Mutating an antibody against a Pseudomonas VRR-NUC domain protein

The target is a VRR-NUC domain-containing protein from Pseudomonas: MGVNFIPSEHDEQCALIQWFDLQYPALKERLAAVPNAGKMPAHVGRKMNLEGRRKGYPDLQLLIPHNGYHGLIVEMKRVKGGKIEPEQLEWLEWFAAMGYRAVVCKGFEAAKLVIVEYLDGFSFNKNHKV

The starting binder is an antibody Fv: VH: EVKLLESGPGLVQPSQTLSLTCTVSGFSLTKYGVSWVRQPPGKGLEWIAAIYYSGRTEYNSALKSRLSINRDTSKSQVFLKMNSLQTEDTAIYFCTRITPLTIFDYWGPGTMVTVSS VL: DIQMTQSPPSLSASLGDKVTITCQASQDIDIWLAWYQQKPGKAPRQLIRYVEYRSLGTPSRFSGSGSGRDFSFSISNVASEDIASYYCLQDDEGFTFGAGTKLEIK

Backbone model:
């Protein structure tokens, strides 16, 4: 994969994951991707669907309760040329109805701001005692 | 049931400061933002300012120097101040709820503000 | 700042007509566009978001299309309850409404 003039959705998501782990070392790996997309042989795709892959399921989840939300759900799109599929919007609306903060982010910078905003005032020790 | 209700002075003089309140019910200001949109009589809609669920604010750049938006989440109120009023600030002022997926989904009925000597 | 140029400023239609309203953004706003309806004396109501997705309760005769800088909104089979002003809204950077289009039934 070469350097893109306009980053792909994949490139933006990779940058976001790397940034998150560095910015929030106490929460490293807690921003998690759900592998729902990508080119694959048809038989692998059918196997994943049988195992519970859902069309349009959001790209990223941060399942840390804060500010009255159960977690943050993010659909990543490119800065330019991104599309929102009907199934993606339906999932985001479902999560919003279920008490999650659900957003569509156009690229790394938008997603970064959304995460920083979501985690404002969050304290790991205060919010995660078992 | 989600509701928003604007209140304000009705009539103000030029050069004075406008103070508007949006009182909300059926949702928490810690979960949803609120925006102000105005409409001069017989004219179109103009976005003014927003305060988001986190307390972050955003302003229309043309008006920013005269604007302040604040909130009291415990009273379920959002406040708009606009300094240095002029007659062209005469408008209906709406408050509306902000969501990430729908943007402005619920609106108040609006309150008329007349700026006149 | 993003400007939204909406046209026409007004139009008159017969019942059952198809009408089209356009908005042009001063820069590429991708898909970050919604359409609002405002009936006389009422607050606005969102009809369409993300260019083409009808909001809850929006009749199927309302549609949107476009991308980048150029967007269209259409009402097929115009009905008397469609008498209203219509506005596009960009939410890419801040919020900017188009100037509006007043629809009347002749």
């Amino acid at each position: 994969m070469g350097v893109n003039f306009i980053p792909s959705e994949h490139d933006e998501q990779c940058a976001l994951i790397q940034w998150f782990d560095l910015q929030y070392p106490a929460l490293k790996e807690r921003l998690a991707a759900v592998p729902n997309a990508g080119k694959m042989p048809a038989h692998v795709g059918r196997k994943m669907n049988l195992e519970g892959r859902r069309k349009g399921y959001p790209d990223l989840q941060l399942l840390i309760p804060h500010n009255g939300y159960h977690g943050l759900i993010v659909e990543m799109k490119r800065v330019k040329g991104g599309k929102i599929e009907p199934e993606q919007l339906e999932w985001l609306e479902w999560f919003a109805a279920m008490g999650y903060r659900a957003v569509v982010c156009k690229g790394f910078e938008a997603a970064k701001l959304v995460i920083v905003e979501y985690l404002d005032g969050f304290s790991f020790n205060k919010n995660h005692k078992v | 049931e989600v509701k928003l209700l604007e209140s304000g002075p009705g009539l103000v003089q030029p050069s004075q400061t406008l103070s508007l309140t949006c009182t909300v019910s059926g949702f928490s200001l810690t979960k949803y933002g609120v925006s102000w949109v105005r409409q001069p009589p017989g004219k179109g809609l103009e976005w003014i300012a927003a305060i988001y669920y986190s307390g972050r604010t955003e302003y229309n750049s043309a008006l920013k120097s005269r604007l302040s938006i604040n909130r009291d989440t415990s009273k379920s109120q959002v406040f708009l101040k606009m300094n240095s009023l002029q007659t062209e600030d005469t408008a209906i002022y709406f408050c509306t709820r902000i969501t990430p997926l729908t943007i402005f989904d619920y609106w108040g009925p609006g309150t008329m503000v007349t700026v006149s000597s | 700042d993003i400007q939204m140029t909406q046209s026409p400023p007004s139009l008159s239609a017969s019942l059952g007509d198809k009408v089209t309203i356009t908005c042009q953004a001063s820069q590429d706003i991708d898909i970050w566009l919604a359409w609002y309806q405002q009936k006389p004396g009422k607050a606005p109501r969102q009809l369409i978001r993300y260019v083409e997705y009808r909001s809850l309760g929006t009749p199927s005769r309302f549609s949107g299309s476009g991308s980048g800088r150029d967007f269209s909104f259409s009402i097929s089979n115009v009905a008397s309850e469609d008498i209203a002003s219509y506005y596009c809204l960009q939410d890419d950077e801040g919020f900017t409404f188009g100037a509006g289009t007043k629809l009347e039934i002749k």

The site spans target helices bearing L89, E93 and E117, strands bearing R101 to K106, and loops around Y69 and K80 to I84. Binder residues are marked HC (heavy chain) or LC (light chain), numbered sequentially along each; unmarked residues are the target's. Each mutant is built on and compared with the reference, the best design so far. All structures and binding effects here come from computation, not experiment.

1. Q: Do HC T30F, HC Y53L and LC R49M damage the interface? A: Yes, predicted binding suffers greatly. In the reference, HC T30 grazes N67, HC Y53 lies against Y69, R101 and E117, and framework residue LC R49 touches L89 and pairs with E93. Methionine cannot form that salt bridge, but the mutant has no reliable pose, so blame cannot be assigned.

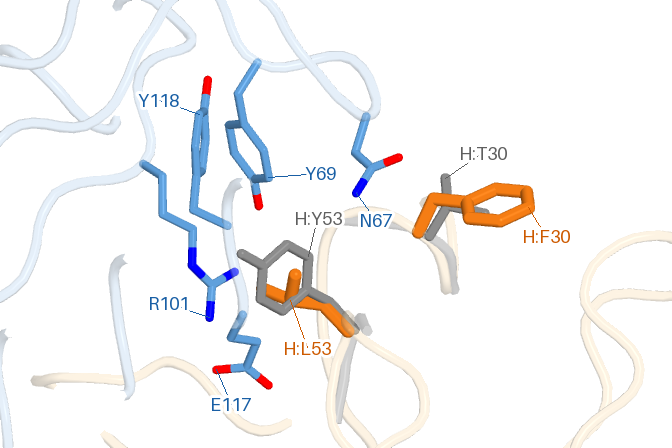
HC Y53L and T30F overlaid on the reference pose near N67, Y69, R101 and E117, with old side chains gray, new ones orange and target residues blue. Each close-up shows one of several predicted models, with close polar atoms joined by dashes; only those that persist from model to model count as bonds in the text.

2. Q: Are LC I29V and LC D91W bad news for binding? A: No, the prediction is good news, and both are kept. Neither position, in CDR-L1 and CDR-L3 respectively, steadily touches the target before or after. Contacts do not explain the gain; perhaps the loops are better supported.

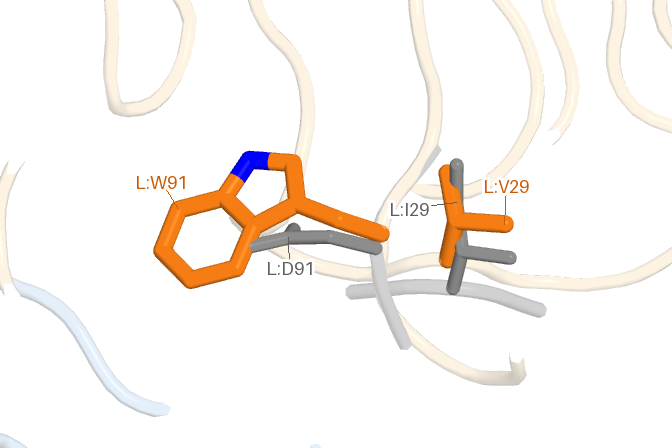
LC I29V and D91W, with no target residue close enough to draw.

3. Q: Do HC Y53L, HC R56F and LC Y50A make the antibody bind better? A: No, it is predicted to bind far worse, with no trustworthy pose. Besides shrinking HC Y53, the mutations remove the charge HC R56 offers E117 and the ring LC Y50 rests on I84 and L89.

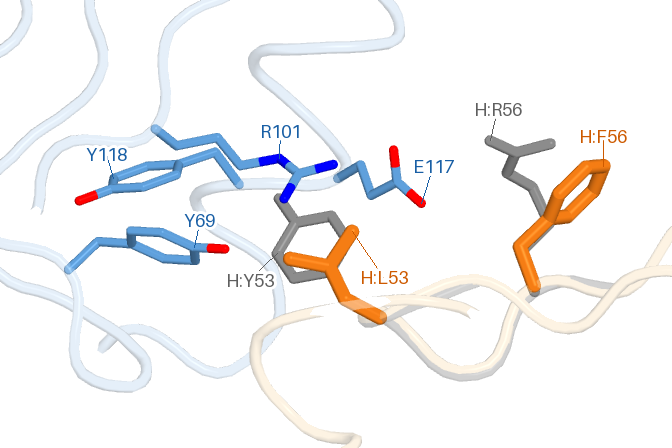
HC Y53L and R56F overlaid on the reference pose near Y69, R101 and E117.

4. Q: Do HC P100G, HC L101P and LC Y53F render the binder less effective? A: Yes, far less in the model, which cannot place it confidently. In CDR-H3, HC P100 normally meets R101 and V103, while HC L101 meets L92, E93 and A102. Moving the proline may reshape that loop. LC Y53 also loses its hydroxyl, the likely hydrogen-bond partner of the I84 backbone.

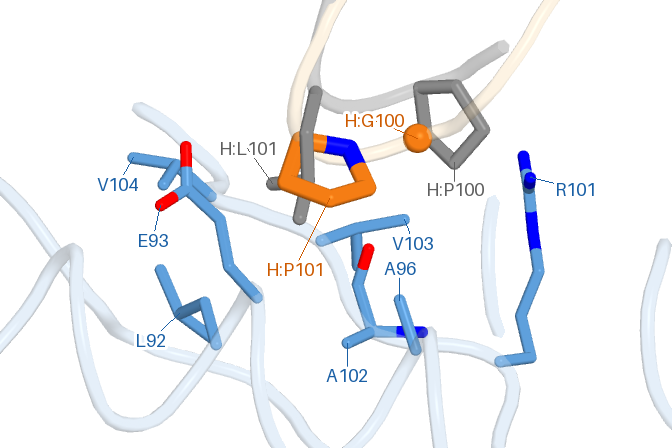
HC L101P and P100G near L92, E93, R101 and V103.

5. Q: Is the interface harmed by HC Y53P, HC P100Q and LC Y53F? A: Yes, binding likely suffers severely, and no dependable pose emerges. Proline may distort CDR-H2 beside Y69, glutamine puts a flexible polar group by V103, and phenylalanine again lacks the hydroxyl for I84.

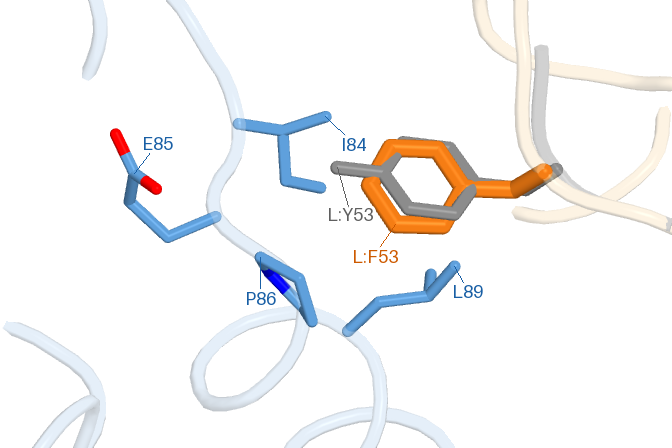
LC Y53F near I84, P86 and L89.

6. Q: Do HC Y53L and LC W32V spell trouble? A: Yes, the prediction is very bad news. Both replace aromatic rings with smaller side chains, one against Y69, R101 and E117, the other against V104 and K106. Lost packing, with nothing to compensate, may be why the pose becomes uncertain.

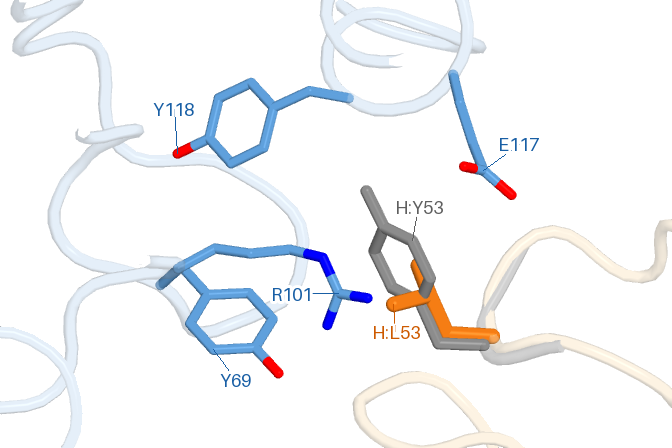
HC Y53L overlaid on the reference pose near Y69, R101 and E117.

7. Q: Does binding improve with HC Y53S, LC D30E and LC I31H? A: No, predicted binding falls steeply, leaving no credible pose. Serine offers little in place of the HC Y53 ring. In CDR-L1, glutamate lengthens a side chain that hydrogen-bonds to the G81 backbone, and histidine makes the contact with I84 more polar.

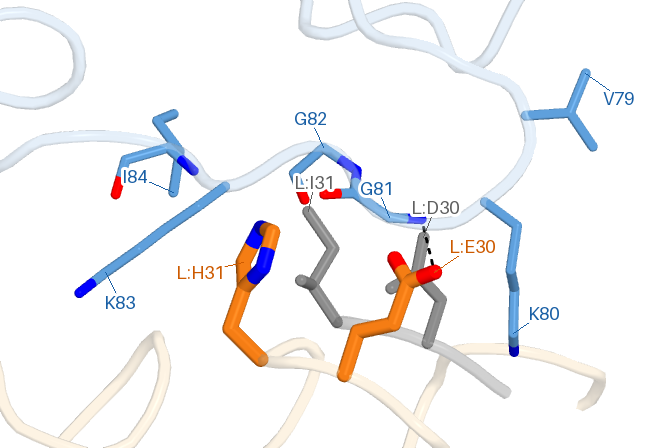
LC D30E and I31H near G81 and I84.

8. Q: Do LC R49V and LC Y53L make the binder less effective? A: Yes, it is computed to be less effective. LC V49 only brushes L89 and cannot pair with E93. LC L53 packs against I84, P86 and L89 but loses the backbone hydrogen bond. New contacts, HC K31 with G68 and LC E52 with K83, apparently do not compensate.

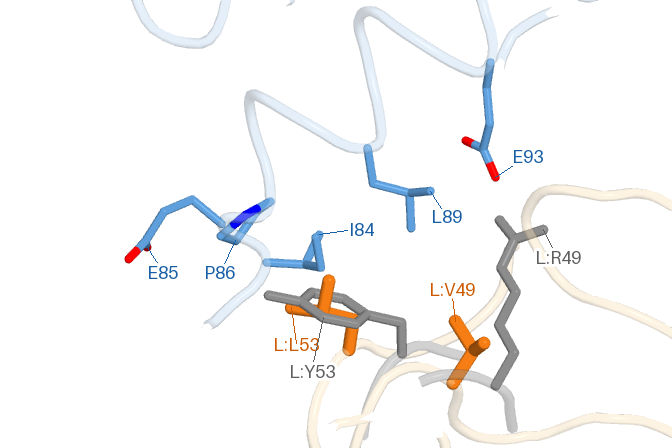
LC Y53L and R49V near I84, P86, L89 and E93.

9. Q: Do HC Y53Q, HC R56T and LC W32Y damage the interface? A: Yes, predicted binding suffers heavily, and the pose is unresolved. CDR-H2 gives up both its ring beside R101 and its salt bridge to E117, while a smaller ring replaces the tryptophan on V104 and K106.

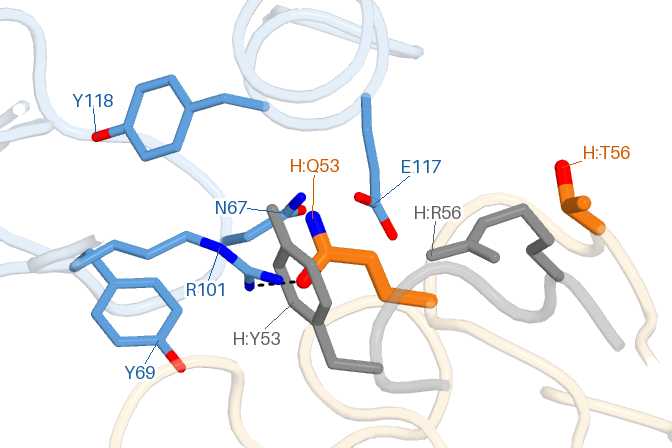
HC Y53Q and R56T near Y69, R101 and E117.

10. Q: Are HC R56K and LC Y53E bad news? A: Yes, bad news in the model. Lysine keeps the charge but scarcely reaches E117, suggesting that arginine's length and shape matter. LC E53 still touches P86 and L89, but loses the bond to I84 and brings charge to a nonpolar patch.

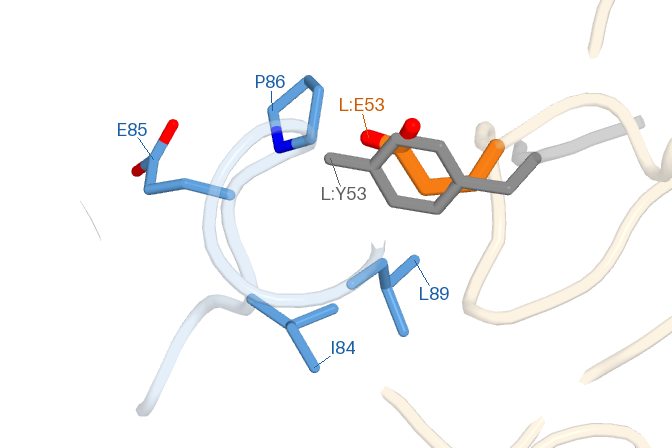
LC Y53E near I84, P86 and L89.

11. Q: Do HC R56N and HC P100L strengthen binding? A: No, it is expected to be far weaker, with no convincing pose. Neutral asparagine cannot form the E117 salt bridge, and leucine lacks proline's backbone constraint beside R101 and V103. Either could be responsible.

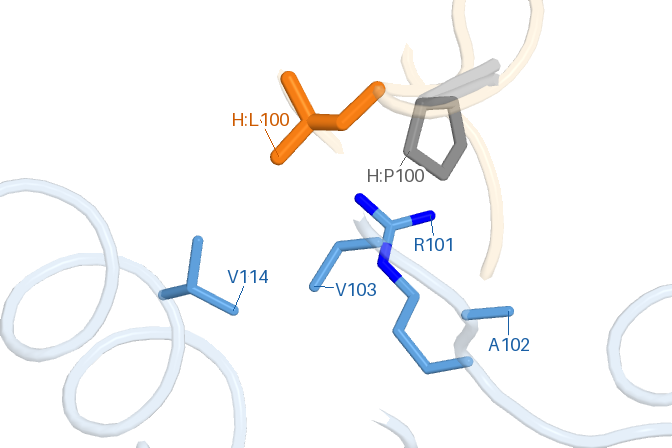
HC P100L near R101 and V103.

12. Q: Do HC T30L, LC I31F and LC W32V leave the binder less effective? A: No, it is predicted to be more effective, and all three are kept. HC L30 still only grazes N67. Where LC I31 touched I84, LC F31 reaches K77, G82, K83, V104 and K106; lysine's long hydrocarbon stem suits an aromatic neighbour. LC V32 nearly leaves K106, while LC D30 gains a salt bridge to it. The phenylalanine seems to take over the tryptophan's job, which could explain the contrast with mutant 6.

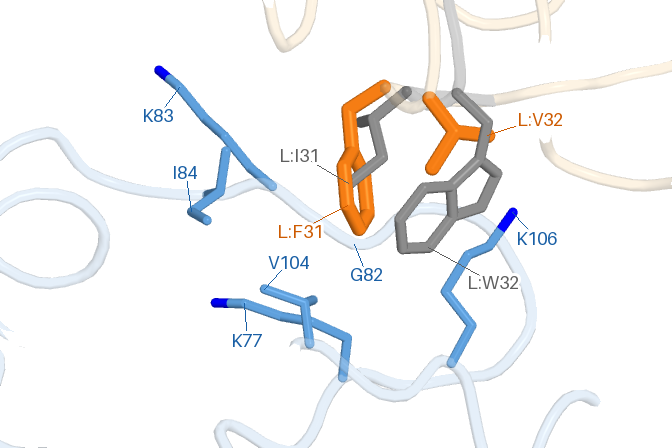
LC I31F and W32V near K77, G82, K83, V104 and K106.

13. Q: Do HC L101M and LC Y53K hurt the interface? A: No, binding likely holds about level, and the reference stays. Methionine keeps L92 and E93 but loses A102. Lysine drops the I84 hydrogen bond and merely skims L89, E90 and E93, while LC D30 and LC Y50 lose some packing. Contacts do not explain this tolerance, though the nearby glutamates may welcome a positive charge.

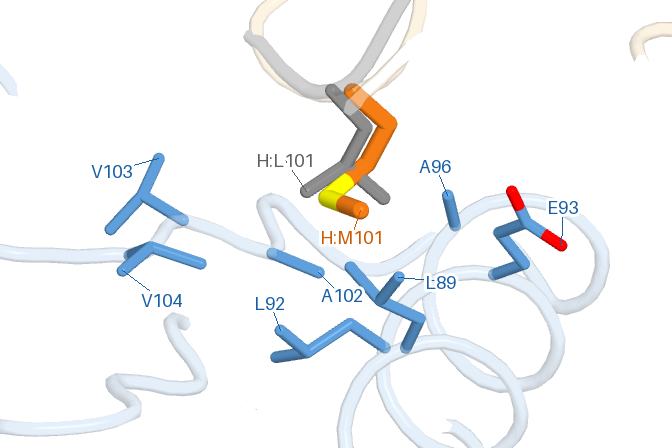
HC L101M near L92, E93 and A102.

14. Q: Are HC Y53L and HC T99D bad news? A: No, the prediction is good news, and both are kept. Leucine retains R101 but releases Y69 and E117. Its neighbours gain packing: HC L30 on N67, HC S54 on D120 and HC R56 on L113, although LC D28 loses some on K80. HC position 99 has no steady contact before or after. The smaller leucine may let CDR-H2 settle closer, but its failures in other combinations suggest that context matters.

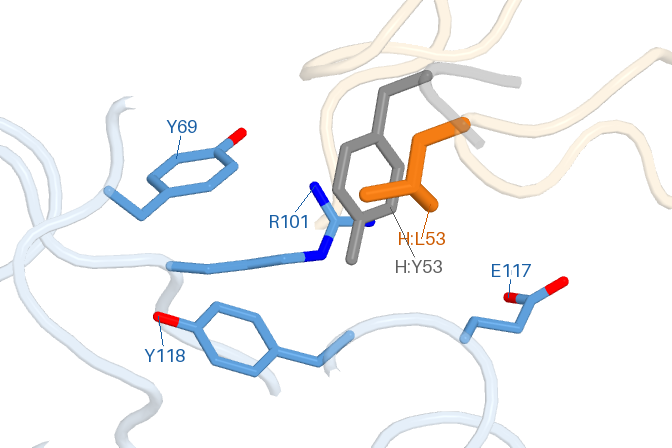
HC Y53L near Y69, R101 and E117.

15. Q: Do LC F31Y, LC R49F and LC Y53V improve binding? A: No, modelled binding is far worse. LC Y31 keeps G82, K83 and I84 but loses K77, V104 and K106, perhaps because its hydroxyl fits poorly. LC F49 trades the E93 salt bridge for packing on L89, and LC V53 retains only L89. HC S54 also loses its hydrogen bond to E117, and HC L101 its contact with A102.

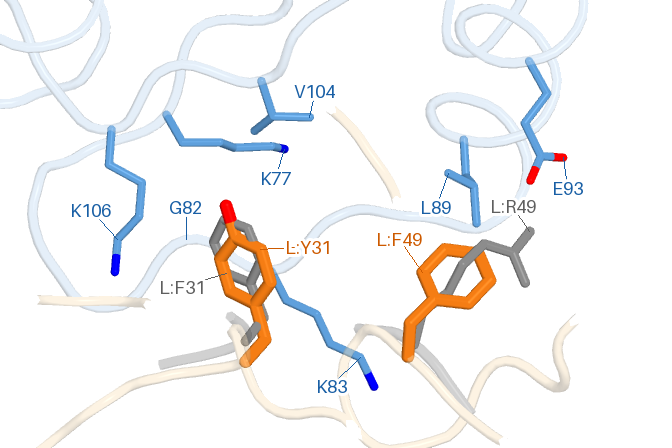
LC F31Y and R49F near K77, L89, E93, V104 and K106.

16. Q: Do HC L101I, LC V29L and LC F31I render the binder less effective? A: Yes, much less by prediction, with no reliable pose. Isoleucine branches closer to the backbone than the leucine on L92, E93 and A102. LC V29, which just brushes K106, grows, and LC position 31 loses its wide-reaching ring while the neighbouring tryptophan is already gone.

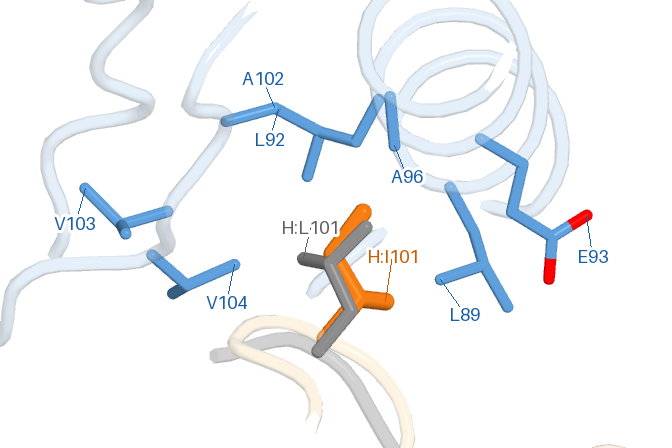
HC L101I near L92, E93 and A102.

17. Q: Do LC Y53L and LC D92W damage the interface? A: Yes, predicted binding suffers badly. Leucine touches I84 and L89 but loses P86 and the hydrogen bond. Tryptophan trades the K106 salt bridge for packing on V79 and K106. LC D28 swaps a backbone hydrogen bond with K80 for a salt bridge, LC F31 leaves V104, and HC S54 loses its bond to E117, suggesting that the whole interface shifts.

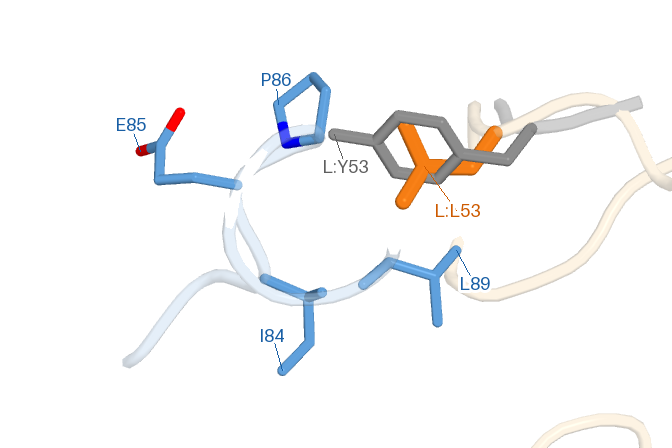
LC Y53L near I84, P86 and L89.

The best design is mutant 14, predicted to bind far better than the start, with a confidently modelled interface. It carries HC T30L, Y53L and T99D, and LC I29V, I31F, W32V and D91W: VH: EVKLLESGPGLVQPSQTLSLTCTVSGFSLLKYGVSWVRQPPGKGLEWIAAIYLSGRTEYNSALKSRLSINRDTSKSQVFLKMNSLQTEDTAIYFCTRIDPLTIFDYWGPGTMVTVSS VL: DIQMTQSPPSLSASLGDKVTITCQASQDVDFVLAWYQQKPGKAPRQLIRYVEYRSLGTPSRFSGSGSGRDFSFSISNVASEDIASYYCLQWDEGFTFGAGTKLEIK

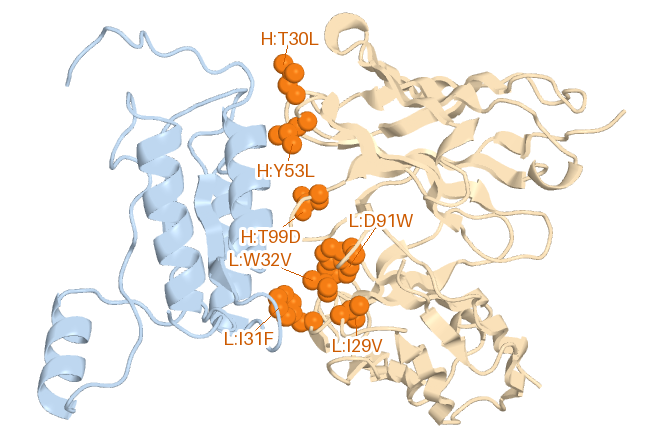
The final complex, with target pale blue, binder pale orange and side chains changed from the start as orange spheres.

What does this target want? The predictions favor charged partners around a well-packed centre: arginine at HC 56 for E117 and at LC 49 for E93, and aspartate at LC 30 and LC 92 for K106. They favor phenylalanine at LC 31, paired with valine at LC 32, for the surface between K77, I84 and V104. They retain HC P100 against R101, HC L101 against L92 and A102, and tyrosines at LC 50 and LC 53 over I84 and L89, though lysine at LC 53 is tolerated in one combination. HC K31 and HC S54 supply hydrogen bonds, and leucine can serve at HC 53 in the right setting.

The predictions disfavor trading salt bridges for hydrophobic bulk, replacing HC P100, and removing rings without compensating packing. Because every mutant combines mutations, these preferences are inferences about combinations rather than verdicts on single residues.